# A nanobody against a DUF488 domain-containing protein

Our target is a DUF488 domain-containing protein: MSDLALYTMGVYGSTEASFFKKLGQNNIDTFCDIRQRRGVRGSKYRYVNSLYLQEKLKTMGIAYHYVKALAPTNEIRSMQHADDFAKGVVKKDRTTLGTAFIHAYQSLILQPFDCEALLADLKAAHAQNVVFFCIEEWPEACHRSLVATELQQKFHLKLKHL

Our starting nanobody, numbered sequentially along its chain: EVQLVESGGGLVQPGGSLRLSCAASGGTSSSRLMGWFRQAPGKEREFVAAIALSSGLTAYADSVKGRFTISADNSKNTAYLQMNSLKPEDTAVYYCAKLSSSGRADWGQGTLVTVSS

The two are predicted to dock like this:
Amino acid sequence: MSDLALYTMGVYGSTEASFFKKLGQNNIDTFCDIRQRRGVRGSKYRYVNSLYLQEKLKTMGIAYHYVKALAPTNEIRSMQHADDFAKGVVKKDRTTLGTAFIHAYQSLILQPFDCEALLADLKAAHAQNVVFFCIEEWPEACHRSLVATELQQKFHLKLKHL
Amino acid sequence: EVQLVESGGGLVQPGGSLRLSCAASGGTSSSRLMGWFRQAPGKEREFVAAIALSSGLTAYADSVKGRFTISADNSKNTAYLQMNSLKPEDTAVYYCAKLSSSGRADWGQGTLVTVSS
Repeated sequence: MSDLALYTMGVYGSTEASFFKKLGQNNIDTFCDIRQRRGVRGSKYRYVNSLYLQEKLKTMGIAYHYVKALAPTNEIRSMQHADDFAKGVVKKDRTTLGTAFIHAYQSLILQPFDCEALLADLKAAHAQNVVFFCIEEWPEACHRSLVATELQQKFHLKLKHL
Repeated sequence: EVQLVESGGGLVQPGGSLRLSCAASGGTSSSRLMGWFRQAPGKEREFVAAIALSSGLTAYADSVKGRFTISADNSKNTAYLQMNSLKPEDTAVYYCAKLSSSGRADWGQGTLVTVSS
């Protein structure tokens, strides 16, 4: 069976033009939104607010999926805040996830998640180039890297961080 | 306001065991996670273990996996940390945390665990 390719993508540091161009340049056909909240404050990144994003992706022929089960909970997000506090790091300077968040997310969200069912659904939809999206600029600062790495390792898929 | 009271710390020889308790009282019960962190002298506070109160699912730091077990008694609003096969590097002040849905962590005052021959 042909295997799909995995991608990750954030929005911080992009423009509307660069964000959607990157999707086209990589032939993304499937967009998996794994955010806890599907909106951003202010106008700068409003192109990833859920309604606008879904309409834009539709015009590009890109299927949109909201995989809320892969979103961190507020409690799991507080593990990252606690870790940042202990190290004296502010959120804007973070380039990697803390160990508390990683362990909590892997054990409480990722381990119980049915990765096989997700992959089967993607294959049934003929997905070839699948991006996992959250807002952070750096993949290492975002749970998207944990999801993508889990799928890559479990199913031996190619992975590219955009 | 949530109050967290840790107990069970003390001096133990390497290879020994201790059981820590963290009793939570007060405040609204919006939290779904309780956890343990520790801080050794001159080091950063680090994650040890967490438990999701509704599901019972647990998470552990790699350094304690297989030796430590976190559990909870929801009726008593209490989390426990069973620490077996203790090593000198486990010496630290152990802090209980209750992690709220608003993203706030409430911390206990800490209990000292010393592993020394």

Every structure and outcome here comes from computational prediction rather than measurement.

## L33Y, L57S and S100L

The starting design is our first template. Its L33, in CDR1, packs against target E75. L57, in CDR2, rests on target L108, and S100, in CDR3, grazes target N74, E75 and S78.

This mutant is a poorer predicted binder, so we keep the template. It finds no reliable pose, perhaps because both packing leucines are gone.

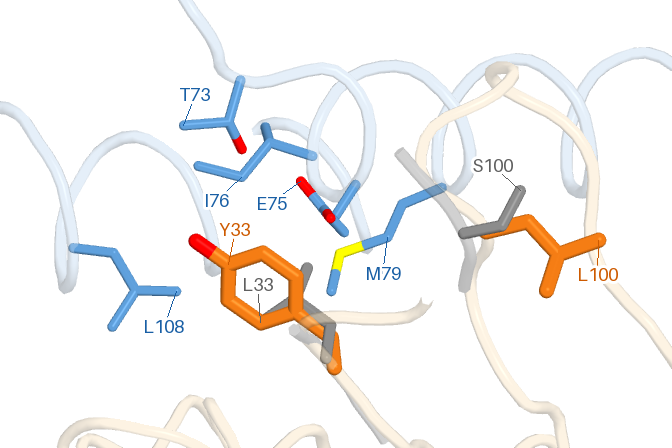
L33Y and S100L near target E75, I76, M79 and L108, with old side chains gray, new ones orange and target residues blue. These views use one predicted model apiece and draw its polar contacts as dashes; the discussion ignores those that don't recur across predictions.

## T58H and L99V

T58, in CDR2, brushes target S107 and L108, while L99, in CDR3, packs against target M79.

The calculation disfavors the pair, and we drop it. The placement is uncertain, but valine may be too short to cover the methionine.

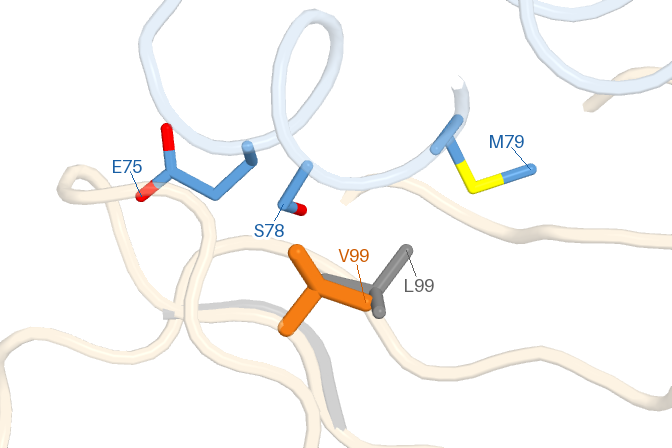
L99V, overlaid on the template's pose, with target E75, S78 and M79.

## A52L, L53T and G103L

In CDR2, A52 sits against target L108 and L53 has no lasting contact. G103, in CDR3, skims target N74, S78 and H81.

These mutations are predicted to be advantageous, and all three enter the template. L103 now packs against target N74 and R77. Neither L52 nor T53 holds a contact, and binder R32 and L57 lose their packing. The added leucine surface at 103 is the likeliest benefit, though it is not tested alone.

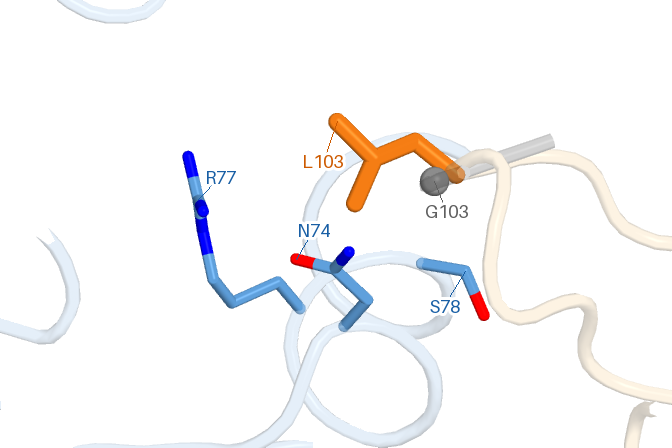
G103L with target N74, R77 and S78.

## R32Y, T58M and R104E

These residues touch only lightly: R32 at target E75, T58 at target S107 and L108, and R104 at target S78.

The result is a poorer predicted binder, and the template stays. Y32 and M58 remain peripheral, E104 loses contact, and binder L33 gains target L108. The contacts offer no clear explanation.

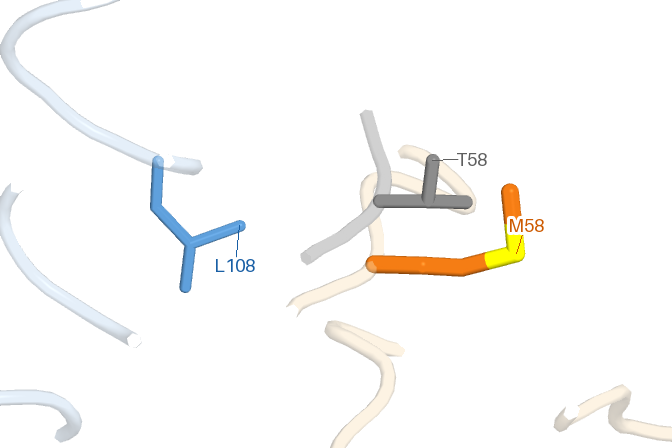
T58M beside target L108.

## A59R, L99H and R104T

A59, in CDR2, grazes target H103, A104 and S107. L99 packs against target E75, S78 and M79, and R104 brushes target S78.

We discard this set, which is predicted to be severely damaging. No dependable pose emerges. Arginine may crowd the target helix, and histidine may be too polar beside the methionine.

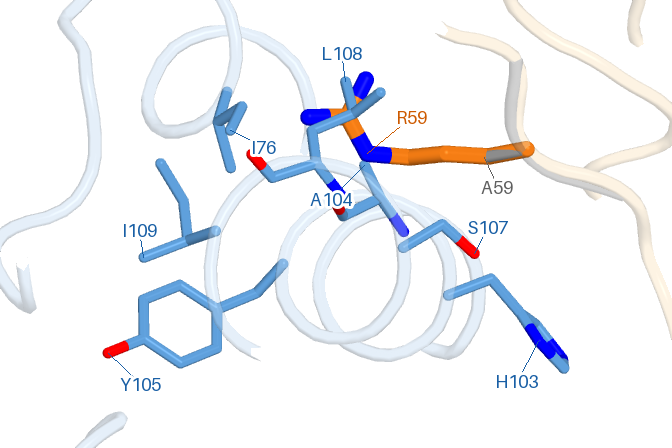
A59R, overlaid on the template's pose, with target H103, A104, S107 and L108.

## R32S and L99F

R32 just reaches target E75, while L99 lies across target E75, S78 and M79.

The calculation strongly favors this mutant, and it becomes the template. S32 remains marginal, and F99 packs against target S78 and M79. Binder L33 also gains target L108, and binder L103 gains target S78. An aromatic ring often pairs well with methionine, which may explain the gain, although R32S could contribute.

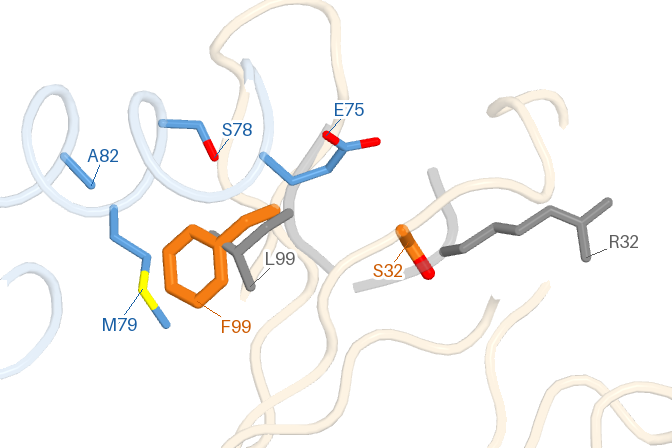
L99F and R32S with target E75, S78, M79 and A82.

## F99I and S101T

F99 covers target S78 and M79. S101, in CDR3, makes a backbone hydrogen bond to target N74.

Here we get a much poorer predicted binder and keep the template. I99 adds target A82, and framework R45 and W107 gain packing at target A86. But T101 trades the hydrogen bond for packing on target E75, and binder L33 loses target I76 and L108. Two beta-branched residues may distort the loop.

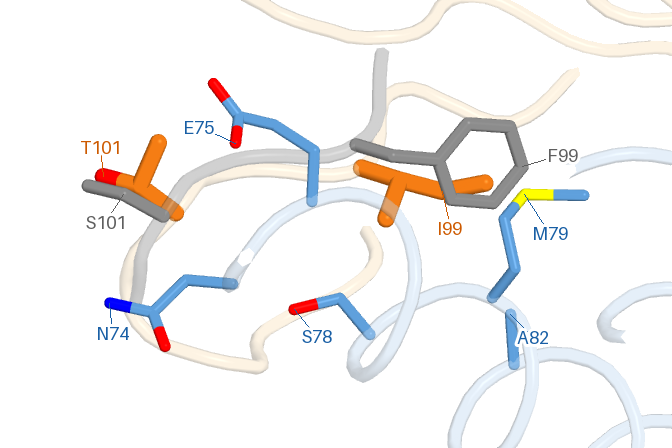
F99I and S101T with target N74, E75, S78, M79 and A82.

## S32T, L33S and S100G

L33 packs against target E75, I76, M79 and L108. S32 and S100 merely skim the target around E75.

The calculation strongly disfavors this trio, so we leave it behind. S33 hydrogen-bonds to target E75 but gives up the hydrophobic partners, T32 loses contact, and G100 stays marginal. The pose shifts, pulling framework F37 and F47 off target A100 and H103. A hydrogen bond seems a poor substitute for leucine's packing.

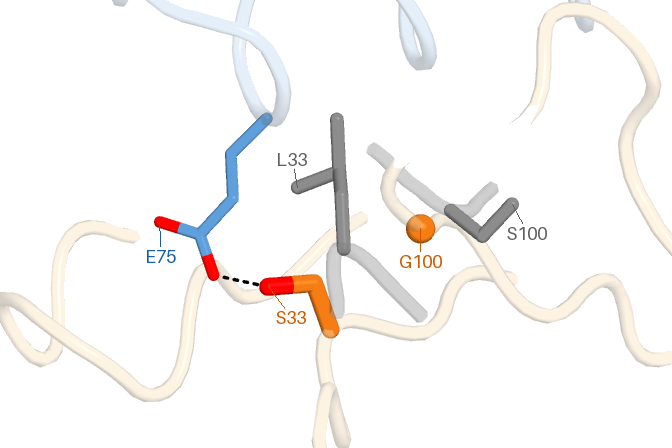
L33S and S100G near target E75, with the template overlaid on the mutant's pose.

## T58R, S100F and A105S

T58 brushes target S107 and L108, S100 grazes target N74, E75 and S78, and A105, in CDR3, just reaches target A82.

This is a better predicted binder, and we carry all three mutations forward. The new residues keep the same light contacts, and binder L33 loses target L108, so the contacts do not explain the gain.

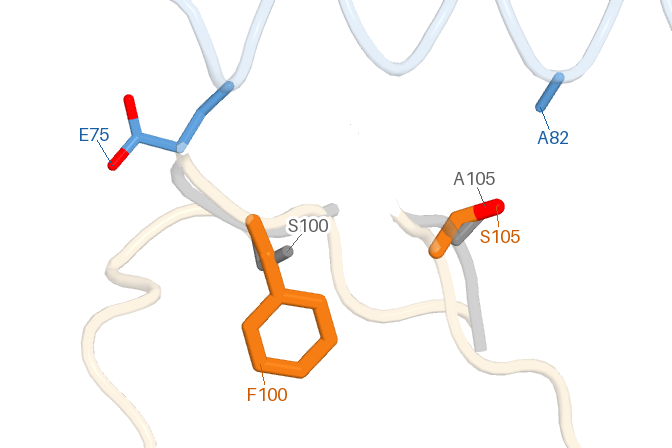
S100F and A105S with target E75 and A82.

## L33Y and S101H

L33 nestles against target E75, I76 and M79, and S101 supplies the backbone bond to target N74.

The pair is predicted to be highly damaging, and the template stands. With no trustworthy pose, we can only suspect that the rings fit these sites poorly.

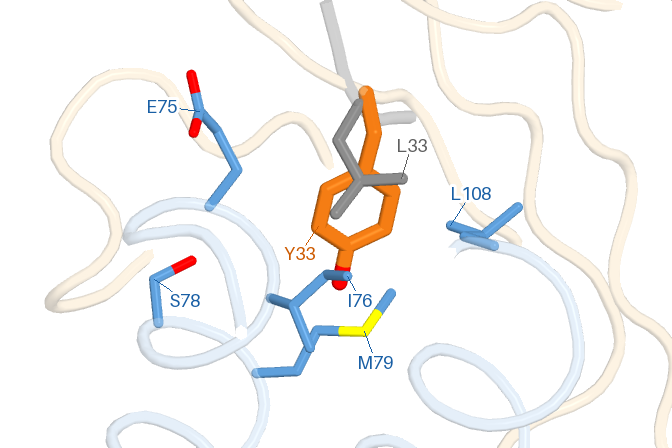
L33Y, overlaid on the template's pose, with target E75, I76, M79 and L108.

## L33K, F99Y and F100Y

L33 and F99 both pack against target E75 and M79, while F100 lightly touches target N74, E75 and S78.

Strongly disfavored by the calculation, this mutant is set aside. Its placement is unresolved. Lysine could in principle pair with the glutamate, but a charge and a hydroxyl may be costly to bury near target M79.

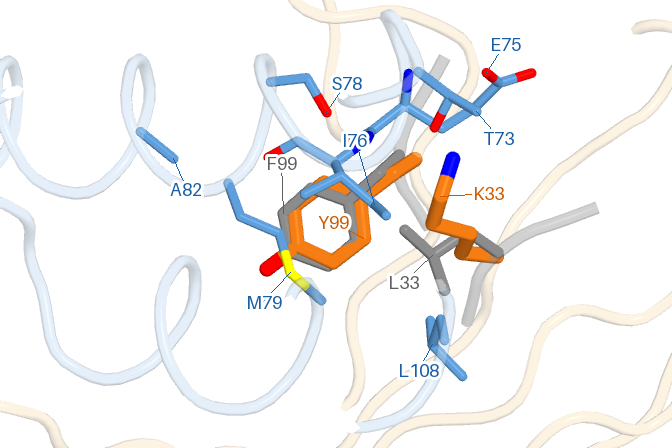
L33K and F99Y, overlaid on the template's pose, with target E75, I76, S78 and M79.

## L33Q, R58L and F100Y

L33 bridges target E75, I76 and M79. R58 skims target S107 and L108, and F100 skims target N74, E75 and S78.

Predicted binding is far poorer, so nothing carries over. L58 and Y100 stay peripheral, while Q33 keeps only target E75. Losing the hydrophobic partners is the probable cost.

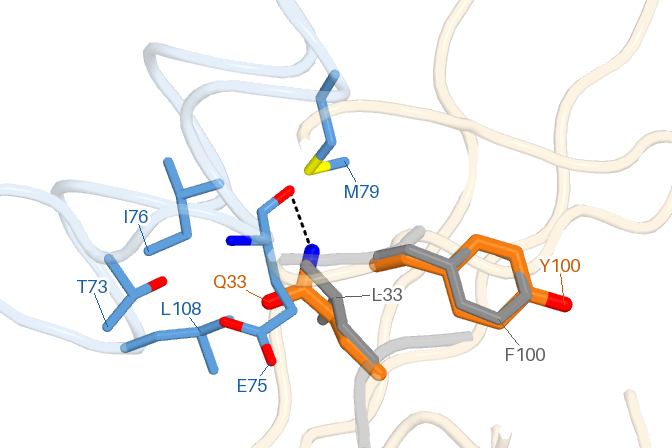
L33Q and F100Y with target E75, I76, M79 and L108.

## L57F, R58W and S101Y

L57 now packs against target L108 and P112, R58 brushes target S107 and L108, and S101 bonds to target N74.

These mutations are predicted to be very damaging and are not kept. Y101 preserves the backbone bond and adds packing on target N74, but F57 only grazes target L108, and W58 gains nothing. The lost packing at 57 may outweigh the addition.

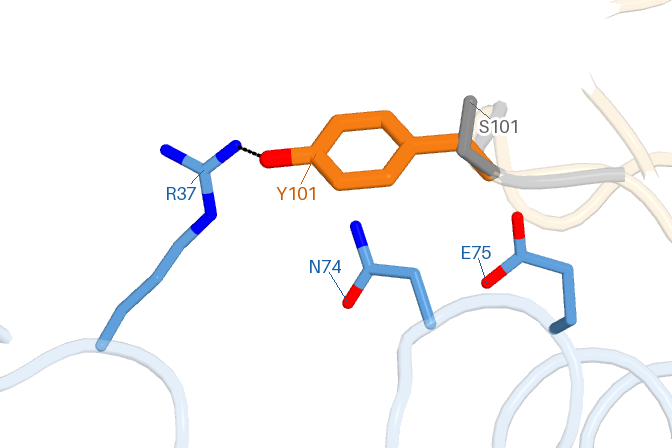
S101Y with target R37, N74 and E75.

## F99W and F100K

F99 packs against target E75, S78 and M79, while F100 lies at the edge of target N74, E75 and S78.

The calculation heavily disfavors the pair, leaving the template unchanged. W99 and K100 keep the same partners, so the contacts leave this loss unexplained.

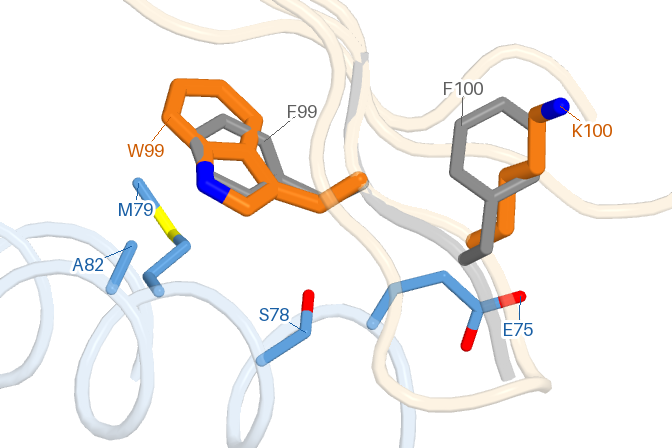
F99W and F100K with target E75, S78, M79 and A82.

## L57W and F99S

L57 rests on target L108 and P112, and F99 on target E75, S78 and M79.

Again we keep the template, as this is a far poorer predicted binder with no settled pose. Serine probably leaves the methionine uncovered, and tryptophan may be too bulky at 57.

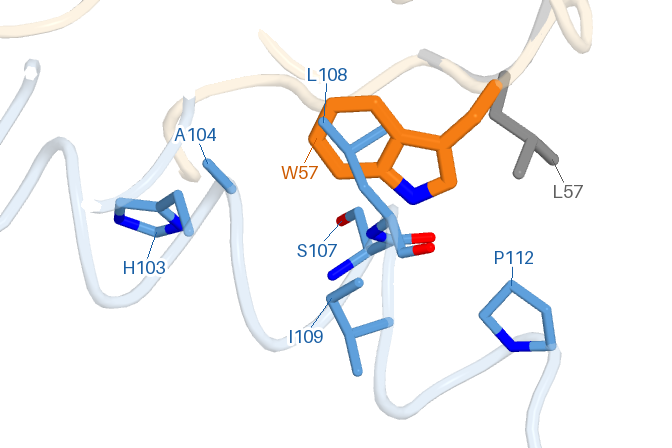
L57W, overlaid on the template's pose, with target S107, L108 and P112.

## L33F, L57F and R104T

L33 packs against target E75, I76 and M79, L57 meets target L108 and P112, and R104 grazes target S78.

This combination is predicted to be severely damaging and is dropped. F33 keeps only target M79, F57 moves onto target A104, S107 and L108, and T104 loses contact. The pose shifts, breaking the bond to target N74 and the framework packing on target A100 and H103. Hydrophobicity alone seems insufficient, and leucine's shape probably matters.

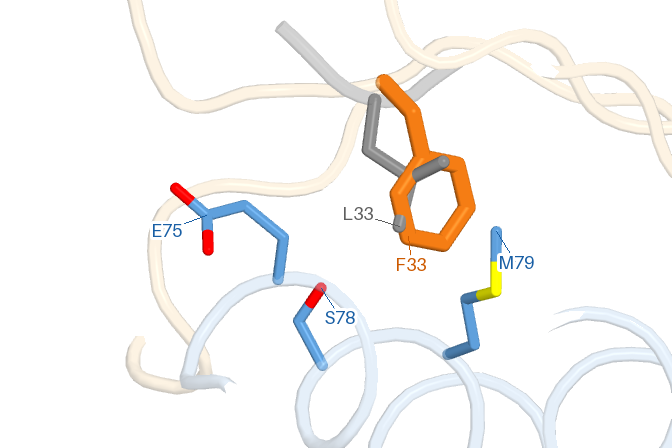
L33F near target E75, S78 and M79, with the template overlaid on the mutant's pose.

## The final design

Our best design carries R32S, A52L, L53T, T58R, L99F, S100F, G103L and A105S. It is a far better predicted binder than the start, with a confidently modelled interface.

Its sequence is: EVQLVESGGGLVQPGGSLRLSCAASGGTSSSSLMGWFRQAPGKEREFVAAILTSSGLRAYADSVKGRFTISADNSKNTAYLQMNSLKPEDTAVYYCAKFFSSLRSDWGQGTLVTVSS

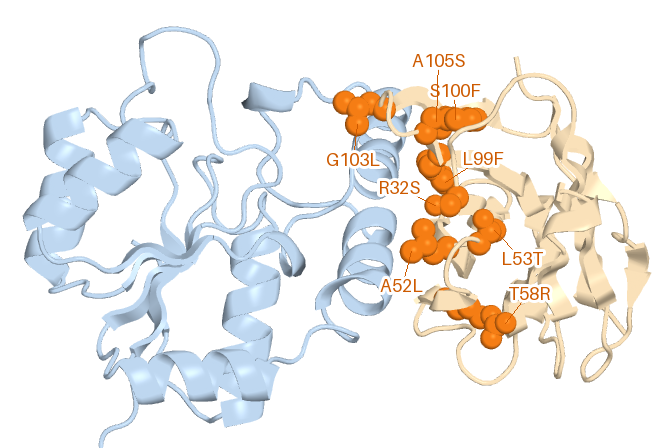
The final complex, with the target pale blue, the binder pale orange and side chains that differ from the start as orange spheres.

## What this target wants

The predictions favor hydrophobic side chains of the right shape against a largely helical surface. Binder L33 covers target E75, I76 and M79, F99 covers target E75, S78 and M79, and L103 covers target N74, R77 and S78. In CDR2, L52 and L57 meet target L108, with L57 also reaching target P112.

They also favor keeping framework F37 and F47 on target A100, with F47 also on target H103. Two backbone hydrogen bonds complete the interface: binder S101 to target N74, and binder Y60 to target H103.

Since mutations always come in groups, the warnings are inferences. On the binder, the predictions discourage polar or aromatic replacements for L33 and L57, departures from phenylalanine at 99, and anything larger than serine at 101.